Student: The target is the inner membrane protein DUF1819 from Rhodobacterales, and the binder is a 72-residue minibinder.
Target: MTLARGSGDIGADQPYKMSFTSGGLFLNESIDLAASYLKTSNWIETIALAQSEGLTSLPKEKSKRRVLREITNRLETLSDEELQFLVDTADRQEQRLLLWLSICRAYRLVREFAVEVVQDRYLAYQLEIPIESFDLFIEQKAEWDDTLASTADATRVRLRQVAFKIMREAGVISEDRRIQSTYLSTSLRALIEANTPSDLAVFPGVMAEGGKP
Starting binder, the first reference: SRRSRKLEQLVIVVEKGLEVFQDGDDVDFDSVMDYVEEHGPEYVEDFDFDFDEEDELLFLEAVDVALKRLRQ

Predicted starting complex, target first:
């Protein structure tokens, strides 16, 4: 699959997708859906099975189609090797970090916040991250993006709420909003670098190896 | 417009959900969205929301409108 090759630079000019607001990291649900996908190799069939049979960790199936859609959007950003690692090899923390990465790949807004605000603050030894930092970030991006500029107040509140919830559940920040140093095992780091080395920047305390010819 | 009509319909249902799932300035967005999915047809005759990506964003806009009405 060559999606990673074509996505990096083109996404910089796209309107920001903001449809990540369906709740959180969805750790257990995402693992179950990924495991199902590895058996079917077909997202349409996998979603249909999850809706009809109800995977153990998934929410109430009839009312939660939006959750399955969101999880699929995230998991589609992972390579087959990354999905296999997620299901078969990763410990719980590695699962959280891979799902965090999938969200940063799926949503440019989240990726940019992770790199430009969270990582930048971490490297500056500003370990606390105020909730207002997200609001300021959105305001700054809105100067250059009409979609963000036109967003309603409740939308911005929800985006902030979910972004911080995801970061907490992934272990990127603590419960009291302190940025956490993250650790990538040698195996996980190698998988991410084989796909897209610049993705290392979304993990606080992990230095990207950039500058390679 | 069709978008404006959908927004108006969503605001009707969202206001009802907020009566239950709002605590001061804090909105339980997931509970309100679940309420809208479950009870929408009870309040709007031709309720047709799939909550795809567009409808999800429209829902958040409807929350904004409803909150402004309730605070007046």
Every statement about binding here is inferred from predicted structures; nothing was measured. First substitution: F29Q, in the binder's helix 2. What happens?

Tutor: The mutant is predicted to bind much more weakly, so the reference stays. In the reference, Phe29 packs against Arg158 and Gln161 of the target. With Gln29 the model gives no placement reliable enough to compare contacts. A likely reason is that the polar glutamine lacks the aromatic surface that phenylalanine lays on this patch.

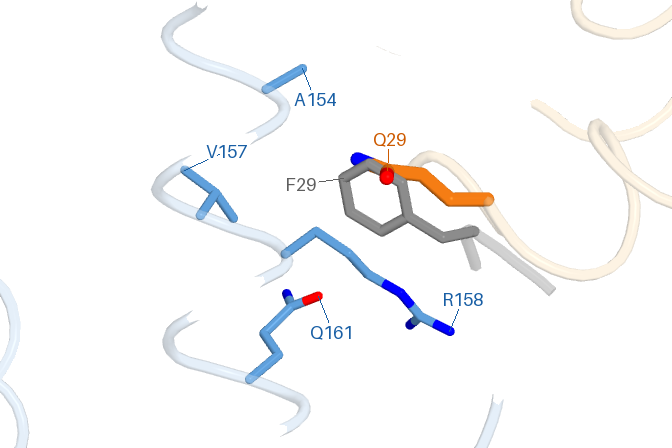
Close-up of F29Q, with the old side chain gray, the new one orange, and target residues Ala154, Val157, Arg158 and Gln161 blue. The close-ups each come from a single predicted structure, whose polar contacts are dashed; the discussion ignores those that don't recur across predictions.

Student: Next is E37P, also in helix 2. How does proline do there?

Tutor: It is predicted to be deleterious, and the reference is kept. Glu37 forms a salt bridge with the target's Arg66. Pro37 instead packs on Lys62 and hydrogen-bonds to it through its own backbone, while binder Glu56 loses a hydrogen bond to the backbone of Thr21. Proline carries no charge, so losing the pairing with Arg66 probably matters.

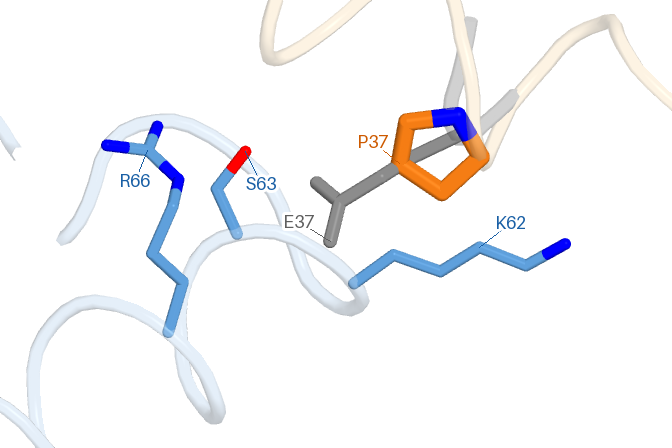
Close-up of E37P, with target residues Lys62, Ser63 and Arg66.

Student: What about S31G, again in helix 2?

Tutor: Predicted affinity is higher, and Gly31 joins the reference. The contacts don't say why: neither Ser31 nor Gly31 holds any steady contact with the target. Glycine usually makes a helix more flexible, which is no obvious advantage, so this gain is best left unexplained.

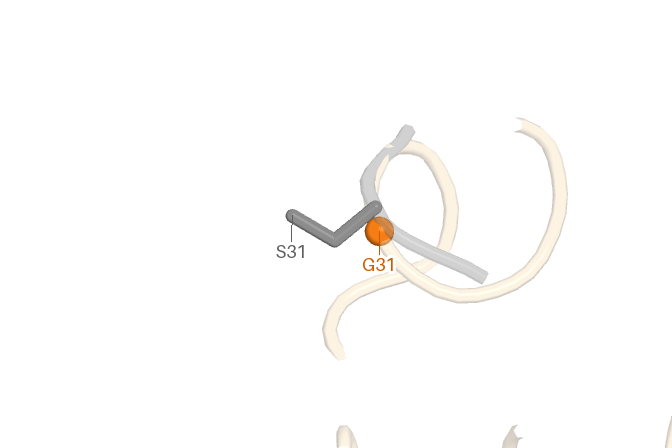
Close-up of S31G, where no target residue is close enough to be drawn.

Student: Now helix 3, with D64S. Does a smaller, uncharged side chain work?

Tutor: The mutant is predicted to bind more weakly, and Asp64 stays. The aspartate packs on Ala152 and Ala154 and hydrogen-bonds to the backbone of Asp153 and Ala154. Ser64 keeps only the packing on Ala154. Asp64 does sit near the like-charged Asp153, but relieving that repulsion doesn't appear to repay the lost hydrogen bonds.

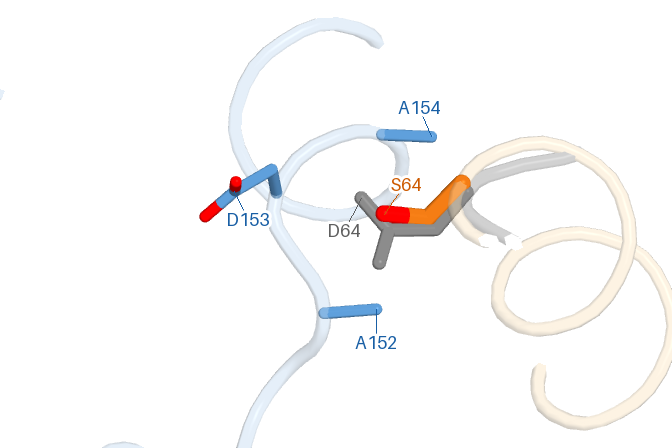
Close-up of D64S, with target residues Ala152, Asp153 and Ala154.

Student: E56W puts a large aromatic in helix 3. Is that an improvement?

Tutor: No, it is predicted to be deleterious, and the reference is unchanged. Glu56 packs on Ser19 and hydrogen-bonds to Thr21, both side chain and backbone. Trp56 packs on Ser19, Ser22 and Arg66 but makes none of those hydrogen bonds. Nearby, Met33 and Glu37 gain contacts, while Val63 and Asp64 each lose one to Ala154. The likely problem is that tryptophan offers bulk where this polar loop favors a hydrogen-bonding partner.

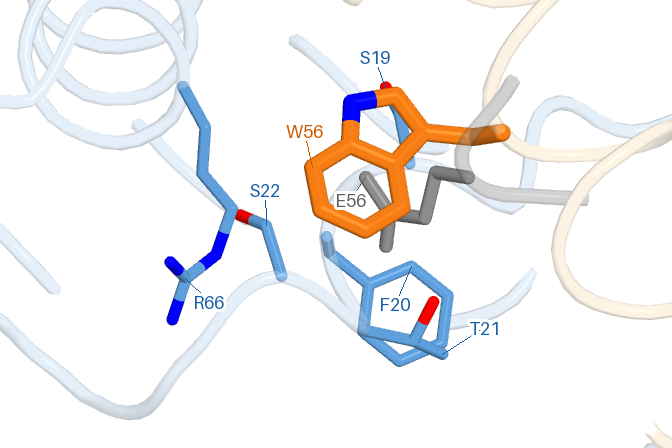
Close-up of E56W, with target residues Ser19, Phe20, Thr21, Ser22 and Arg66.

Student: D34E keeps the charge and lengthens the side chain, in helix 2. Does that matter?

Tutor: The substitution is predicted to be beneficial, so Glu34 enters the reference beside Gly31. Yet the contacts point the other way. Asp34 has a hydrogen bond to Ser63 and a salt bridge with Arg66; Glu34 has no steady target contact, and Phe51 stops packing on Arg66. Nothing in the interface accounts for the gain.

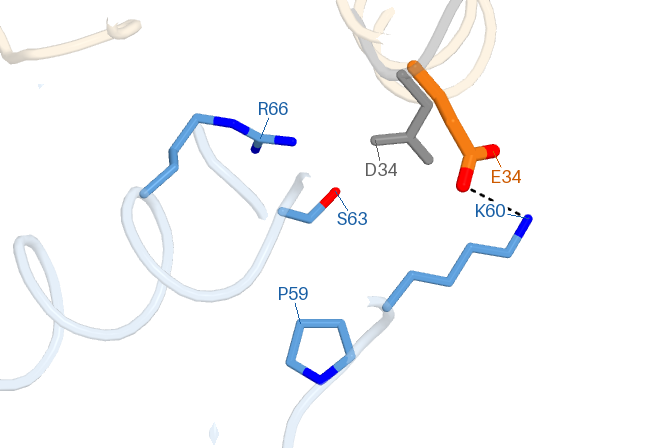
Close-up of D34E, with target residues Pro59, Lys60, Ser63 and Arg66.

Student: With Gly31 and Glu34 both in place, D64S comes up again. Is the answer different?

Tutor: It is the same: predicted affinity is lower, and Asp64 remains. Serine again keeps its packing on Ala154 and loses both backbone hydrogen bonds and the contact with Ala152. The cost of removing this aspartate therefore doesn't depend on the change at position 34.

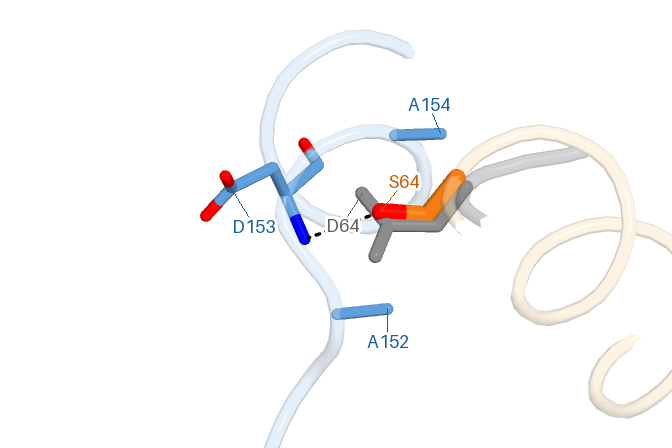
Close-up of D64S on the updated reference, with target residues Ala152, Asp153 and Ala154.

Student: And if D64S is paired with E8R, a charge reversal in helix 1?

Tutor: The double mutant is predicted to bind far more weakly, and neither substitution is kept. Ser64 shows the same losses as before. Position 8 has no steady target contact with either residue. Since D64S alone, on this same reference, costs less, E8R seems to add harm, but the contacts don't show how.

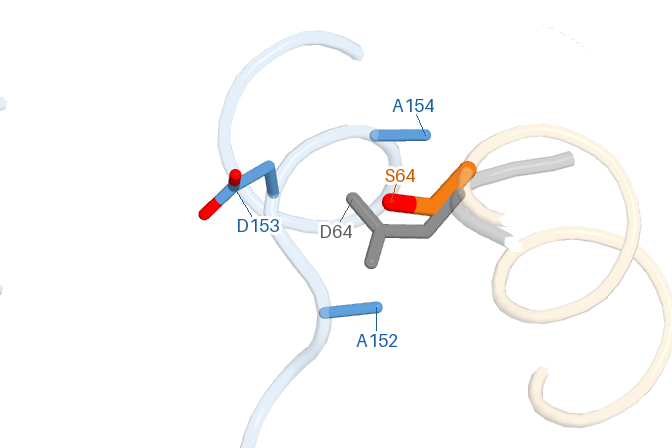
Close-up of D64S from the double mutant, with target residues Ala152, Asp153 and Ala154.

Student: Another pair: F29Y in helix 2 with L60G in helix 3. What do they do together?

Tutor: Together they are predicted to give tighter binding, and both enter the reference. Tyr29 still packs on Ala154, Val157 and Arg158, though no longer on Gln161. Leu60 packed on Thr21, Thr155 and Arg158, whereas Gly60 only grazes Ala152, Ala154 and Thr155. Elsewhere, Glu53 gains packing on Lys17 and a hydrogen bond to the backbone of Met18, and Glu37 packs on Arg66. In exchange, Asp30 loses its salt bridge with Arg158, Met33 its packing on Arg66, and Glu56 a hydrogen bond to the backbone of Thr21. The pair alone can't show which substitution helps.

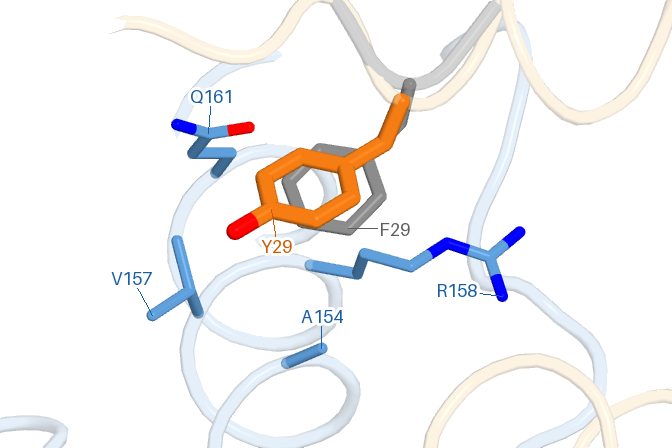
Close-up of F29Y, with target residues Ala154, Val157, Arg158 and Gln161.

Student: Then G60L, restoring leucine while Tyr29 stays, should separate them. Which way does it go?

Tutor: The mutant is predicted to bind more weakly, so Gly60 stays. With Tyr29 present, then, glycine is favored over leucine; what F29Y does by itself remains open. Leu60 recovers its packing on Thr21, Thr155 and Arg158, and Asp30 its salt bridge with Arg158. But Glu53 loses its contacts with Lys17 and Met18, and Glu37 its hydrogen bond to Ser63. Perhaps leucine's bulk keeps the helices from settling where those two glutamates reach the target.

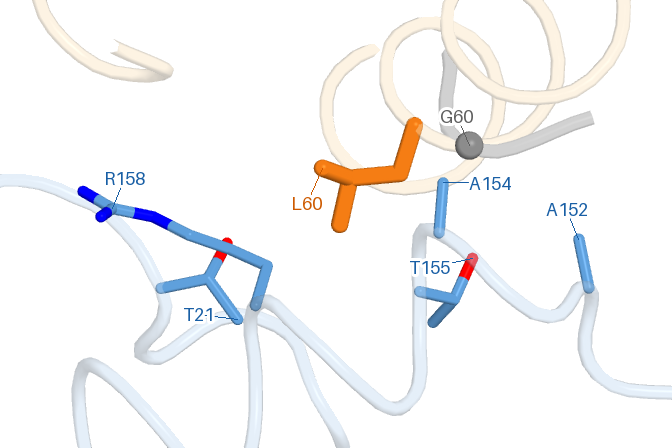
Close-up of G60L, with target residues Thr21, Ala152, Ala154, Thr155 and Arg158.

Student: D64T is a different replacement for the aspartate. Does threonine fare better than serine?

Tutor: It doesn't: predicted affinity is much lower, and Asp64 is retained. Thr64 keeps a hydrogen bond to the backbone of Ala154 but loses the one to Asp153, along with the packing on Ala152 and Asp153. Like serine, threonine is uncharged, and it seems unable to replace the full set of aspartate contacts.

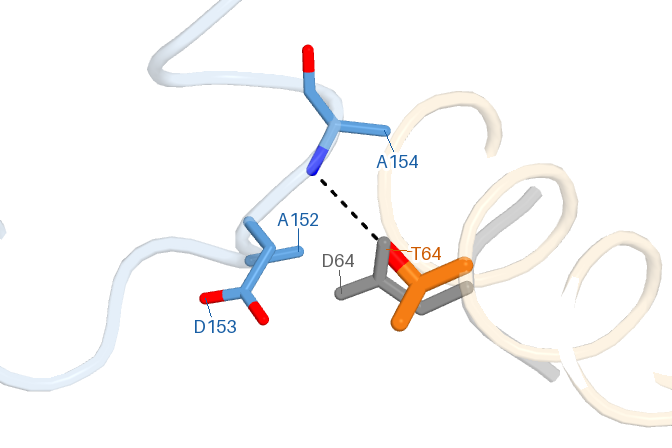
Close-up of D64T, with target residues Ala152, Asp153 and Ala154.

Student: E61W is next door in helix 3. What does tryptophan do at that spot?

Tutor: It is predicted to be strongly deleterious, and Glu61 stays. Both residues make only slight contact with Ala152, so the local picture explains little. Leu57 does lose its packing on Met18, while Met33 gains packing on Arg66. A bulky side chain may disturb its surroundings here, but that is a tentative reading.

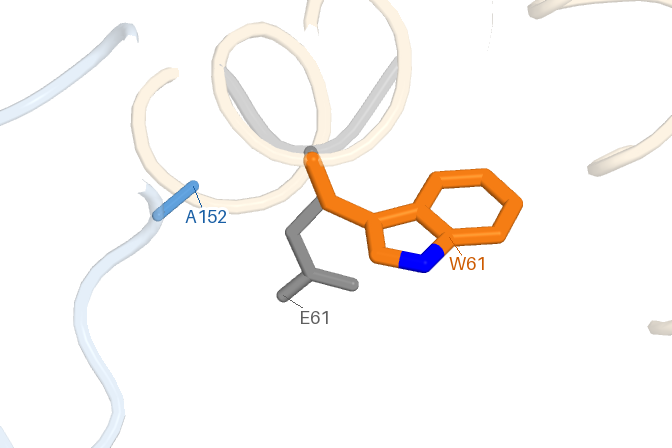
Close-up of E61W, with target residue Ala152.

Student: Y29E places a negative charge near Arg158. Could that pay off?

Tutor: The mutant is predicted to bind much more weakly, so Tyr29 is kept. Glu29 only brushes Ala154 and Arg158. Asp30 regains its salt bridge with Arg158, but Glu56 loses its own, Phe59 no longer packs on that arginine, and Glu37 loses its hydrogen bond to Ser63. As with F29Q, the aromatic ring is gone, and charge doesn't seem to make up for it.

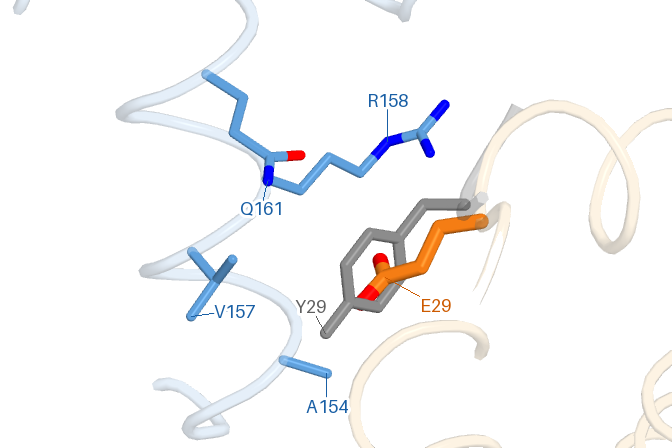
Close-up of Y29E, with target residues Ala154, Val157, Arg158 and Gln161.

Student: What about E37A combined with E61L?

Tutor: The pair is predicted to be strongly deleterious, and the reference stands. Glu37 pairs with Arg66, packs on it and hydrogen-bonds to Ser63; Ala37 just grazes Lys62. Leu61 does gain packing on Ala152. Losing the charge at 37 is a plausible cause, in line with E37P, but the two substitutions aren't separated here.

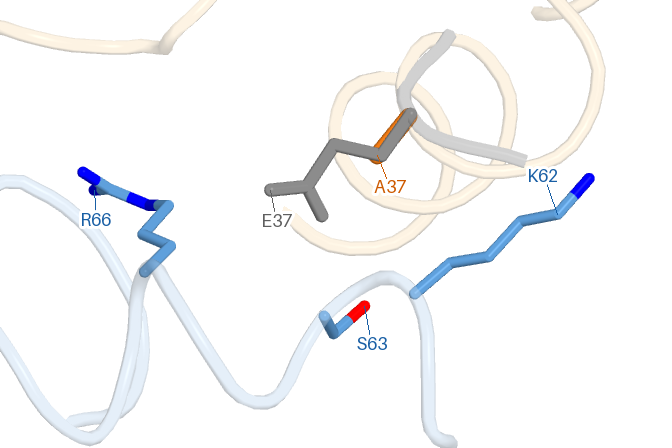
Close-up of E37A, with target residues Lys62, Ser63 and Arg66.

Student: And F51W, one aromatic for another in the binder's loop?

Tutor: Predicted affinity is lower, and Phe51 stays. Both residues pack on Arg66 and hydrogen-bond to Arg69 through their backbone. Met33 and Glu37 even gain contacts, with Arg66 and Lys62. The contacts don't explain the drop; tryptophan's larger size may simply fit less well.

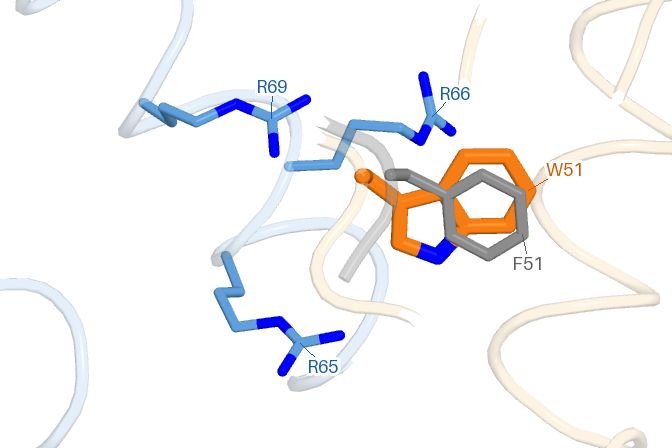
Close-up of F51W, with target residues Arg65, Arg66 and Arg69.

Student: Which sequence is the best overall?

Tutor: The reference as it now stands, carrying F29Y, S31G, D34E and L60G. It is predicted to bind far more tightly than the starting design.
Best design: SRRSRKLEQLVIVVEKGLEVFQDGDDVDYDGVMEYVEEHGPEYVEDFDFDFDEEDELLFGEAVDVALKRLRQ

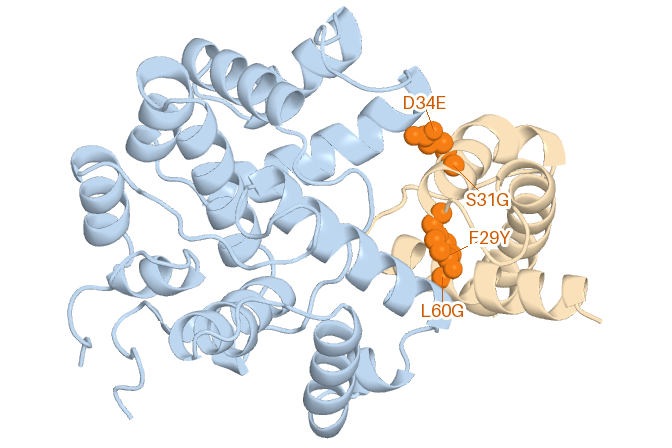
The whole complex, with the target pale blue, the binder pale orange, and the side chains that differ from the start as orange spheres.

Student: So what does this target want from a binder?

Tutor: The predictions favor acidic side chains facing its basic patch, plus an aromatic beside Arg158. Position 29 needs an aromatic: phenylalanine and tyrosine both serve, while glutamine and glutamate are predicted to fail badly. Position 37 favors glutamate, which meets Arg66; proline costs affinity, and alanine does badly, though only in a pair. Position 64 favors aspartate, which holds the backbone of Asp153 and Ala154 better than serine or threonine. At 56, glutamate suits the loop around Thr21 better than tryptophan. At 51, phenylalanine is preferred to tryptophan. Asp50 pairs with Arg65 and Arg69, but no substitution tests it.

Avoid assuming that more packing means tighter binding: at 60, with Tyr29 present, glycine is favored over leucine, and at 61 tryptophan is predicted to be costly. Gly31 and Glu34 are also favored, without a contact to explain either.